Biochemist: The target is a thioesterase domain-containing protein from the Terrabacteria group: MNLLENFGIQVQSVAADRVVLTVTVTDRLKQPYGIVHGGVNAVLAETAASLGANQWLRDHGQDKLAIGLNINTQHLRPVAQGTIKAIATPIKCGRRTQTWRAELYNQDQLTSSSTVILINSHKPEGKPN

The starting design is a 63-residue minibinder: SEEEERILRMLLENLEAQEAVYQEQLAQAEAGGGSPEEIAALRATIADIQFKMELIREQLAEQ

Computed backbone of the complex, before any changes:
């Protein structure tokens, strides 16, 4: 079982200009005191950005893999229940790097904002996108 | 582009600083009787940082 399955992350849509993920808040995402661990914000943000960056590479005929190098995450509001919606959009997609913005919402309020920088790396021998 | 190069160089410097912190922690754990699990986790973290630094260096060497 991979991280996405363990977290219960659902991929709602993937395009080179927008990615939407959702996750239902469960106890396994929470700190002992009942709010979602801030690290979940970073996981959702990097996941959404990575899906978009790799879709951008596919759409542009690039036989490369976008690998996350850096994520800067602001934790703006605590989350205790409901659904987290992560929306990633590109800031810049270049030849060597991509920068994506990921914004997370809970109950229609912005709860986290991230900038994700990825490197467009050459794939190991013959691997699919 | 010059912007991409600047970003990659900045990220490389940040990773070098992070590696130095974890190498010190590893040295302390190895010298101070840290658990095998703690030592393995530190080594895995350092390896991930080194992998990312290699990716950046390869890109900076290309045209």

Where do they meet?

Structural biologist: The binder's two helices lie across target strands carrying I67, G68, L69, N70, K92, T97, I117, I119 and S121, beside the loop of G94, R95 and R96. Every structure and effect here is computed, not measured. Each mutant is built on and compared with the incumbent, the best design so far.

Biochemist: Would the N14S mutant bind more weakly than the starting design, or more strongly?

Structural biologist: Probably neither; they are predicted to be roughly equal. Neither side chain at this first-helix position keeps a contact with the target. The starting design stays.

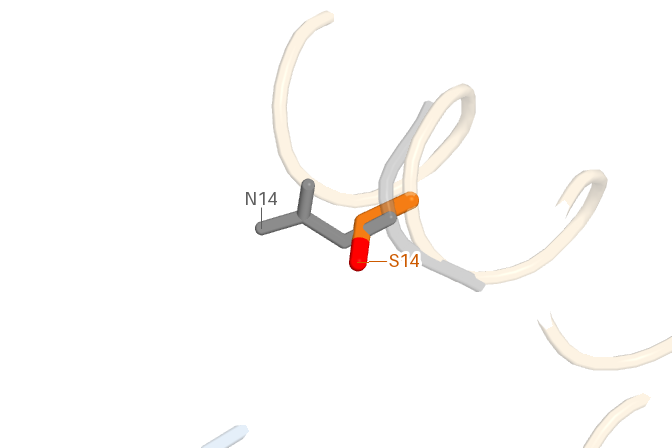
N14S is shown with the old side chain gray and the new one orange; target residues, blue in close-ups, are too distant to appear. Dashes in these pictures mark polar contacts in a single prediction; the text counts only contacts that most of the models share.

Biochemist: With E4R, L55E and Q59F, would the binder hold on more firmly?

Structural biologist: No, far less firmly in the prediction, with no reliable placement, so all are dropped. Binder E4 hydrogen-bonds to target R95, R96 and T97, L55 covers target I67 and I119, and Q59 hydrogen-bonds to the target's N120 backbone. Arginine beside a basic loop or glutamate against isoleucines could hurt, but the effects can't be separated.

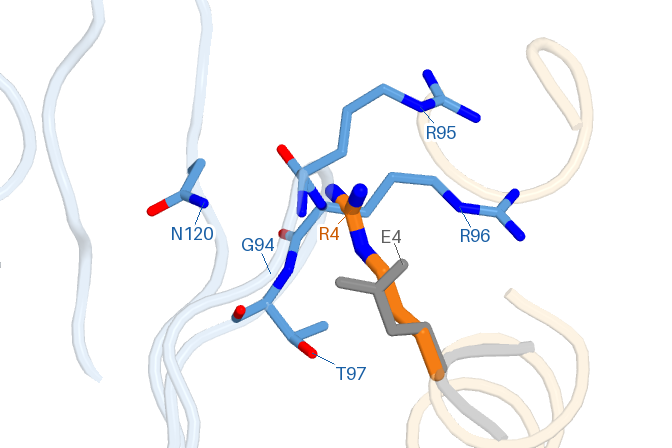
E4R is laid onto the earlier pose beside target G94, R95, R96 and T97.

Biochemist: Does it bind better with L8M, L11R and Q63D?

Structural biologist: No, predicted binding is far worse, and the incumbent stands. Binder L8 rests on target T97 and I119, and L11 on target L69, N70 and I117, while terminal Q63 only grazes target R95. The mutant's position is uncertain, but a long, charged arginine may suit that largely hydrophobic patch poorly.

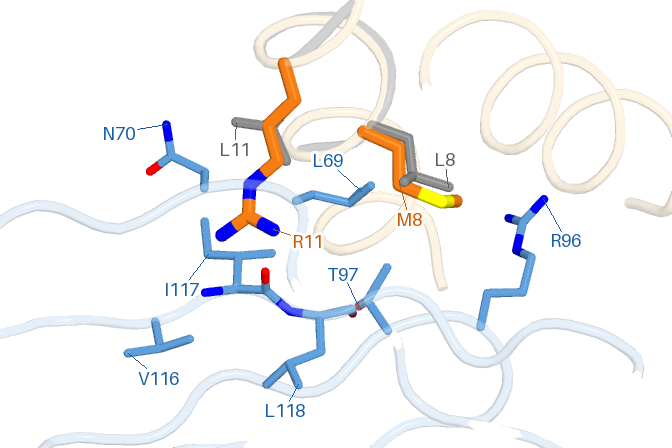
L11R and L8M are overlaid on the earlier pose near target L69, N70, T97 and I117.

Biochemist: So if I introduce Q59D alone, does binding go down?

Structural biologist: Yes, it is predicted to drop sharply, so the incumbent stays. From the second helix, Q59 lies against target R96 and I119 and reaches the N120 backbone. Shorter aspartate might lose that hydrogen bond, but without a trustworthy model of the mutant, the contacts don't settle the cause.

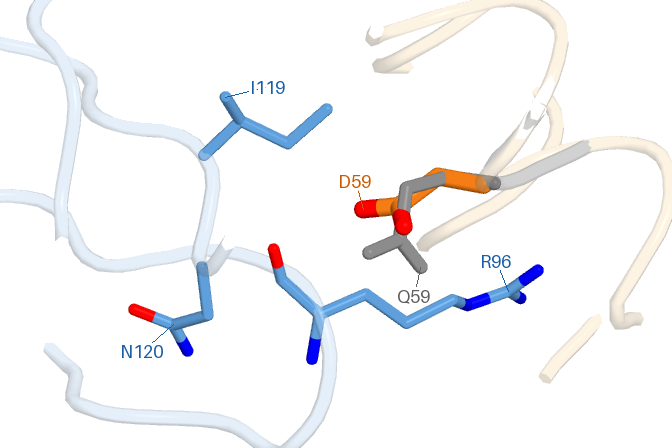
Q59D is placed on the earlier pose with target R96, I119 and N120.

Biochemist: Would L11G with L60E bind more weakly or more strongly?

Structural biologist: More weakly, the prediction says, and neither is kept. Glycine removes the side chain touching target L69, N70 and I117, and tends to destabilize helices. Binder L60 merely brushes target R96, so I suspect the glycine, though the mutant has no dependable pose.

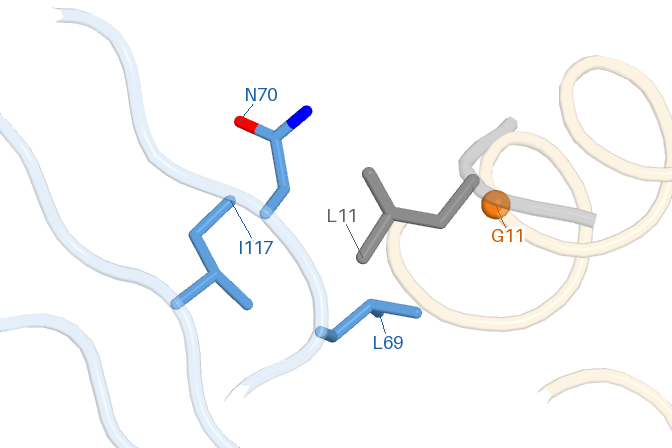
L11G is shown with target L69, N70 and I117.

Biochemist: Given L11T and N14S, would it hold the target more firmly?

Structural biologist: Yes, more firmly as modelled, and both enter the incumbent. T11 keeps only target L69 from leucine's contacts, S14 grazes target N70, and binder E4 loses a hydrogen bond to target T97. Those contacts don't explain the gain. Since N14S alone was neutral, threonine probably matters, by itself or together with serine.

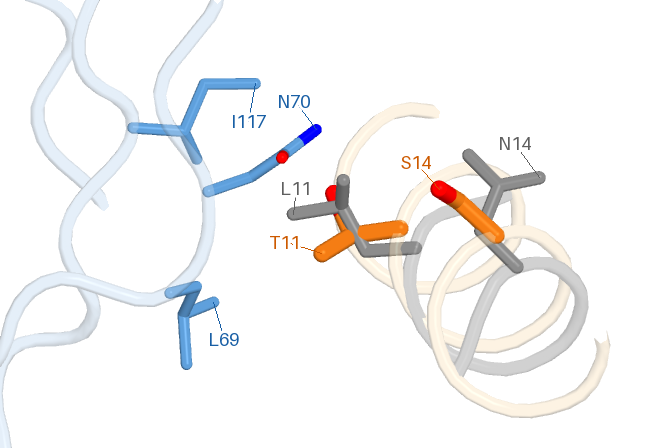
L11T and N14S appear with target L69, N70 and I117.

Biochemist: Is binding better with E5D, I7T and T45E?

Structural biologist: Yes, it is predicted to be better, and all three carry forward. In the first helix, E5 had no lasting contact, whereas D5 forms a salt bridge with target R96. T7 still leans on target I117, binder E4 regains its bond to target T97, and position 45 stays out of contact. The salt bridge is a plausible cause, but isn't isolated.

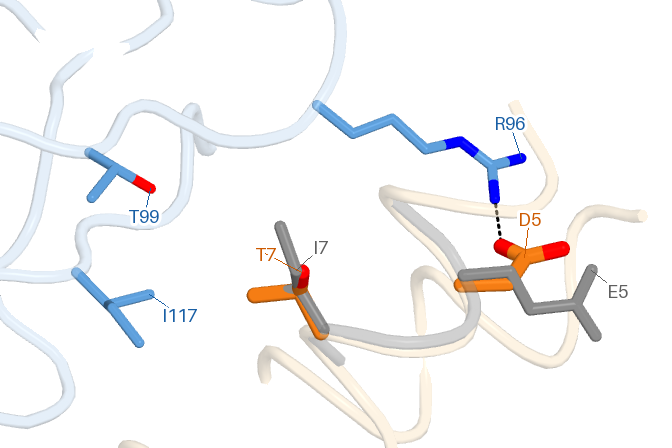
I7T and E5D appear with target R96, T99 and I117.

Biochemist: If I add E4N and K52R, does binding go down?

Structural biologist: Yes, computed binding falls steeply, with no convincing pose, so both are discarded. Binder E4 hydrogen-bonds to the target backbone from R95 to T97, which shorter, neutral asparagine may do poorly. Binder K52 lies along target L69 and bonds to the G68 backbone, where arginine's broader tip might not fit.

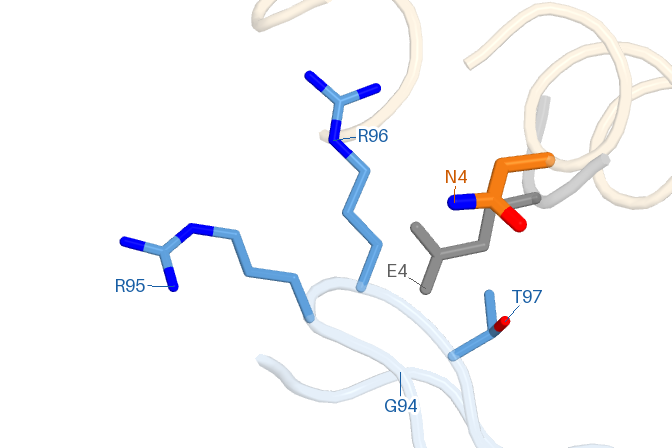
E4N is superimposed on the earlier pose beside target G94, R95, R96 and T97.

Biochemist: Would E54Q be weaker than the incumbent, or stronger?

Structural biologist: Probably neither; expected binding is about equal. This second-helix position has no steady target partner with either residue, which may be why its charge matters little. E54 stays.

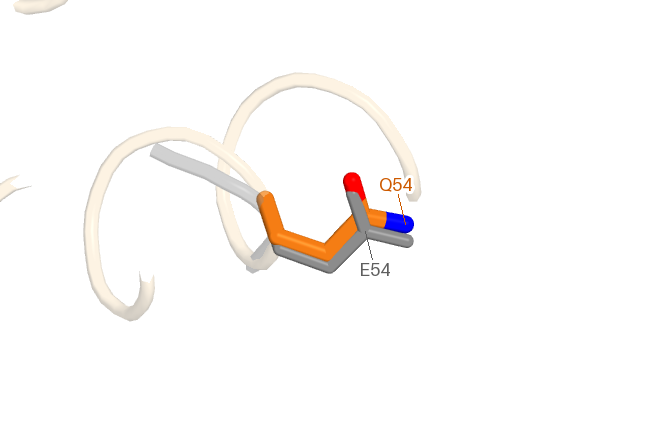
E54Q is shown with no target residue near enough to draw.

Biochemist: Would K52R and L55A give a firmer hold?

Structural biologist: No, a far looser one is predicted, and the incumbent remains. Alanine would give up most of leucine's hydrophobic contact with target I67 and I119. Arginine could also disturb the contacts with target G68 and L69, and the mutant can't be placed reliably, so either could be responsible.

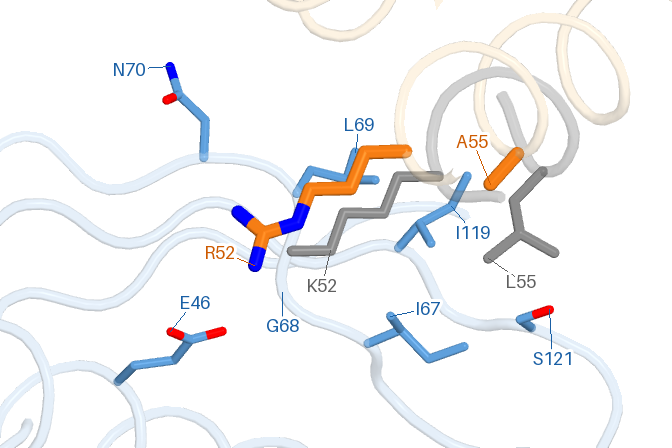
K52R and L55A are shown with target I67, G68, L69 and I119.

Biochemist: Does it bind better with E3Q, K52E and L55I?

Structural biologist: No, far worse by prediction, so none is retained. E3Q removes the charge behind a salt bridge to target K92, K52E replaces the amine bonding to target G68 with a carboxylate, and L55I reshapes the side chain over target I67 and I119. With the pose unresolved, any could contribute.

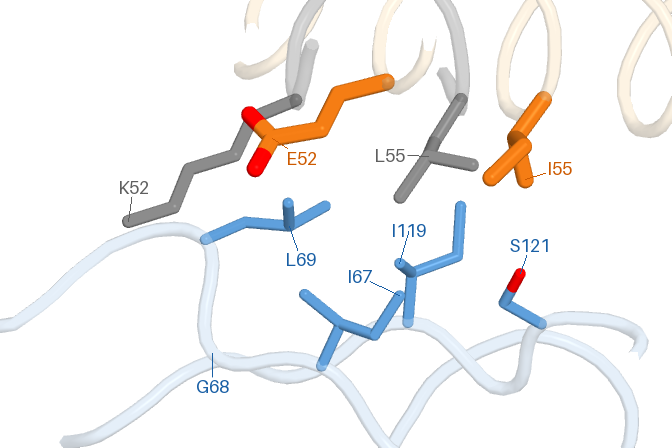
L55I and K52E are shown with target I67, G68, L69 and I119.

Biochemist: So if I introduce Q59D into this incumbent, does binding go down?

Structural biologist: No, predicted binding goes up greatly, making this the new incumbent. D59 trades glutamine's hydrogen bonds with target R96 and N120 for a salt bridge to R96, still touching I119. The backbone of binder S1 also gains a hydrogen bond to that arginine.

The same substitution was very harmful in the starting design, so its effect depends on the substitutions acquired since. Perhaps binder D5 holds the arginine where D59 can reach it.

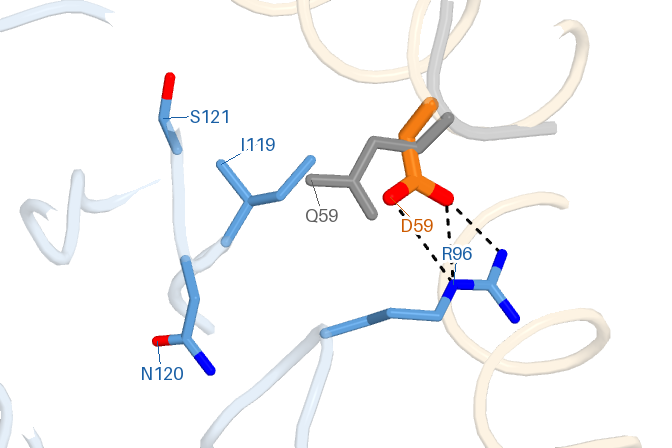
Q59D appears with target R96, I119, N120 and S121.

Biochemist: Would the mutant with D5N and K52D bind more weakly or more strongly?

Structural biologist: Much more weakly, as computed, with no credible placement, so neither stays. Asparagine lacks the charge for D5's salt bridge to target R96. Aspartate lacks both the long chain lysine lays on target L69 and its amine for the G68 backbone. Either loss could matter.

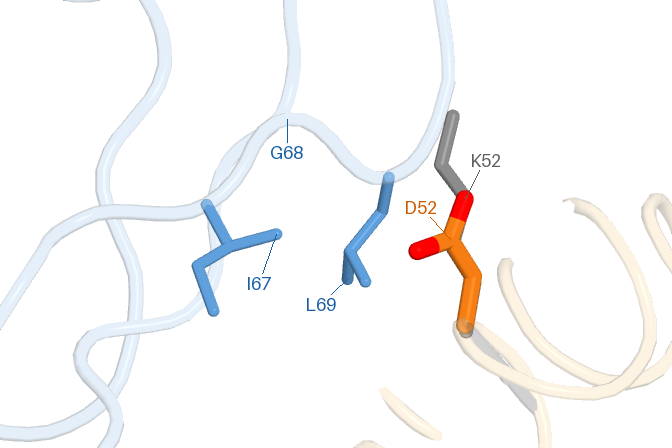
K52D is laid onto the earlier pose near target I67, G68 and L69.

Biochemist: With E4R, L8V and K52G, would it hold on more firmly?

Structural biologist: No, far less firmly in the model, and all are rejected. The binder adopts a different pose. R4 contacts target N2 and L3 instead of the basic loop, V8 leaves target T97 and I119 for L3 and L4, and G52 leaves target G68 and L69 to skim G39 and V43. That suggests the original anchoring is lost.

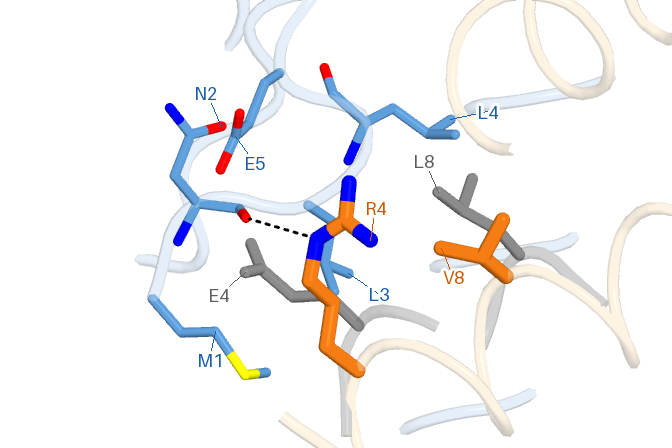
E4R and L8V are shown with the old binder laid onto the new pose, beside target M1 through E5.

Biochemist: Does it bind better with T7S and I56L?

Structural biologist: No, the prediction is far worse, and the incumbent is unchanged. Serine removes a methyl group from the residue touching target I117, and leucine moves a branch in the second-helix residue touching target L69. Exact shape may matter, but no clear pose emerges to explain so large a loss.

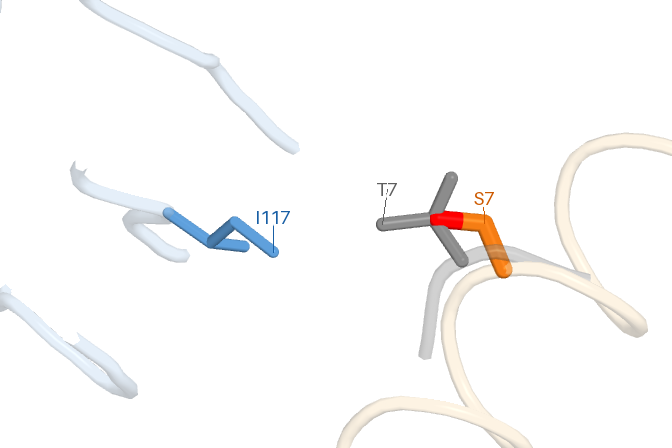
T7S is overlaid on the earlier pose beside target I117.

Biochemist: And if I introduce L55Y, does binding go down?

Structural biologist: Yes, it is expected to drop, so leucine stays. Tyrosine still covers target I67 and I119 and also reaches S121. The added contact brings no net benefit, perhaps because a bulky ring with a hydroxyl fits those isoleucines less well.

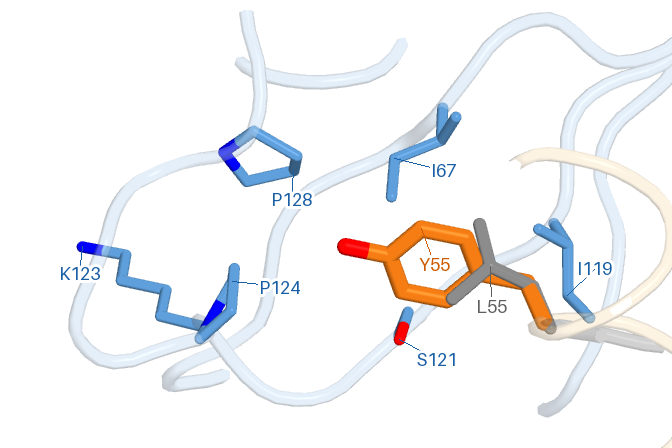
L55Y is shown with target residues including I67, I119 and S121.

Biochemist: Which design is best overall?

Structural biologist: The one carrying E5D, I7T, L11T, N14S, T45E and Q59D. It has a confidently modelled interface and is predicted to bind far better than the start: SEEEDRTLRMTLESLEAQEAVYQEQLAQAEAGGGSPEEIAALRAEIADIQFKMELIREDLAEQ

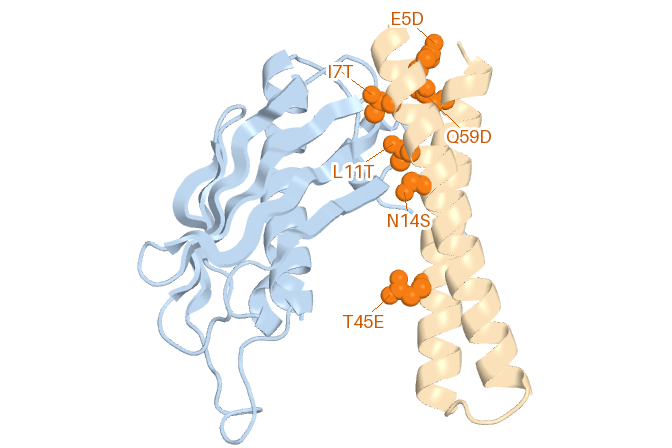
The final complex shows the target in pale blue and the binder in pale orange, with side chains that differ from the start as orange spheres.

Biochemist: What does this target want from a binder?

Structural biologist: The predictions favor acidic side chains around the target's basic loop: binder E4 for the backbone of target R95 to T97, and D5 and D59 for salt bridges with target R96. D59 helps only in the later background.

Across the strands, they favor aliphatic side chains: binder L8 on target T97 and I119, L55 on target I67 and I119, and I56 on target L69. Threonine suffices at binder positions 7 and 11, against target I117 and L69 respectively. Binder K52 supplies a long chain and an amine for target L69 and G68.

They argue against tyrosine at binder position 55. Mutants replacing E4, L8 or K52, putting glycine or arginine at 11, or shrinking or charging 55 also fare badly, though always with other substitutions present. Even the conservative pairing of T7S and I56L is one to avoid.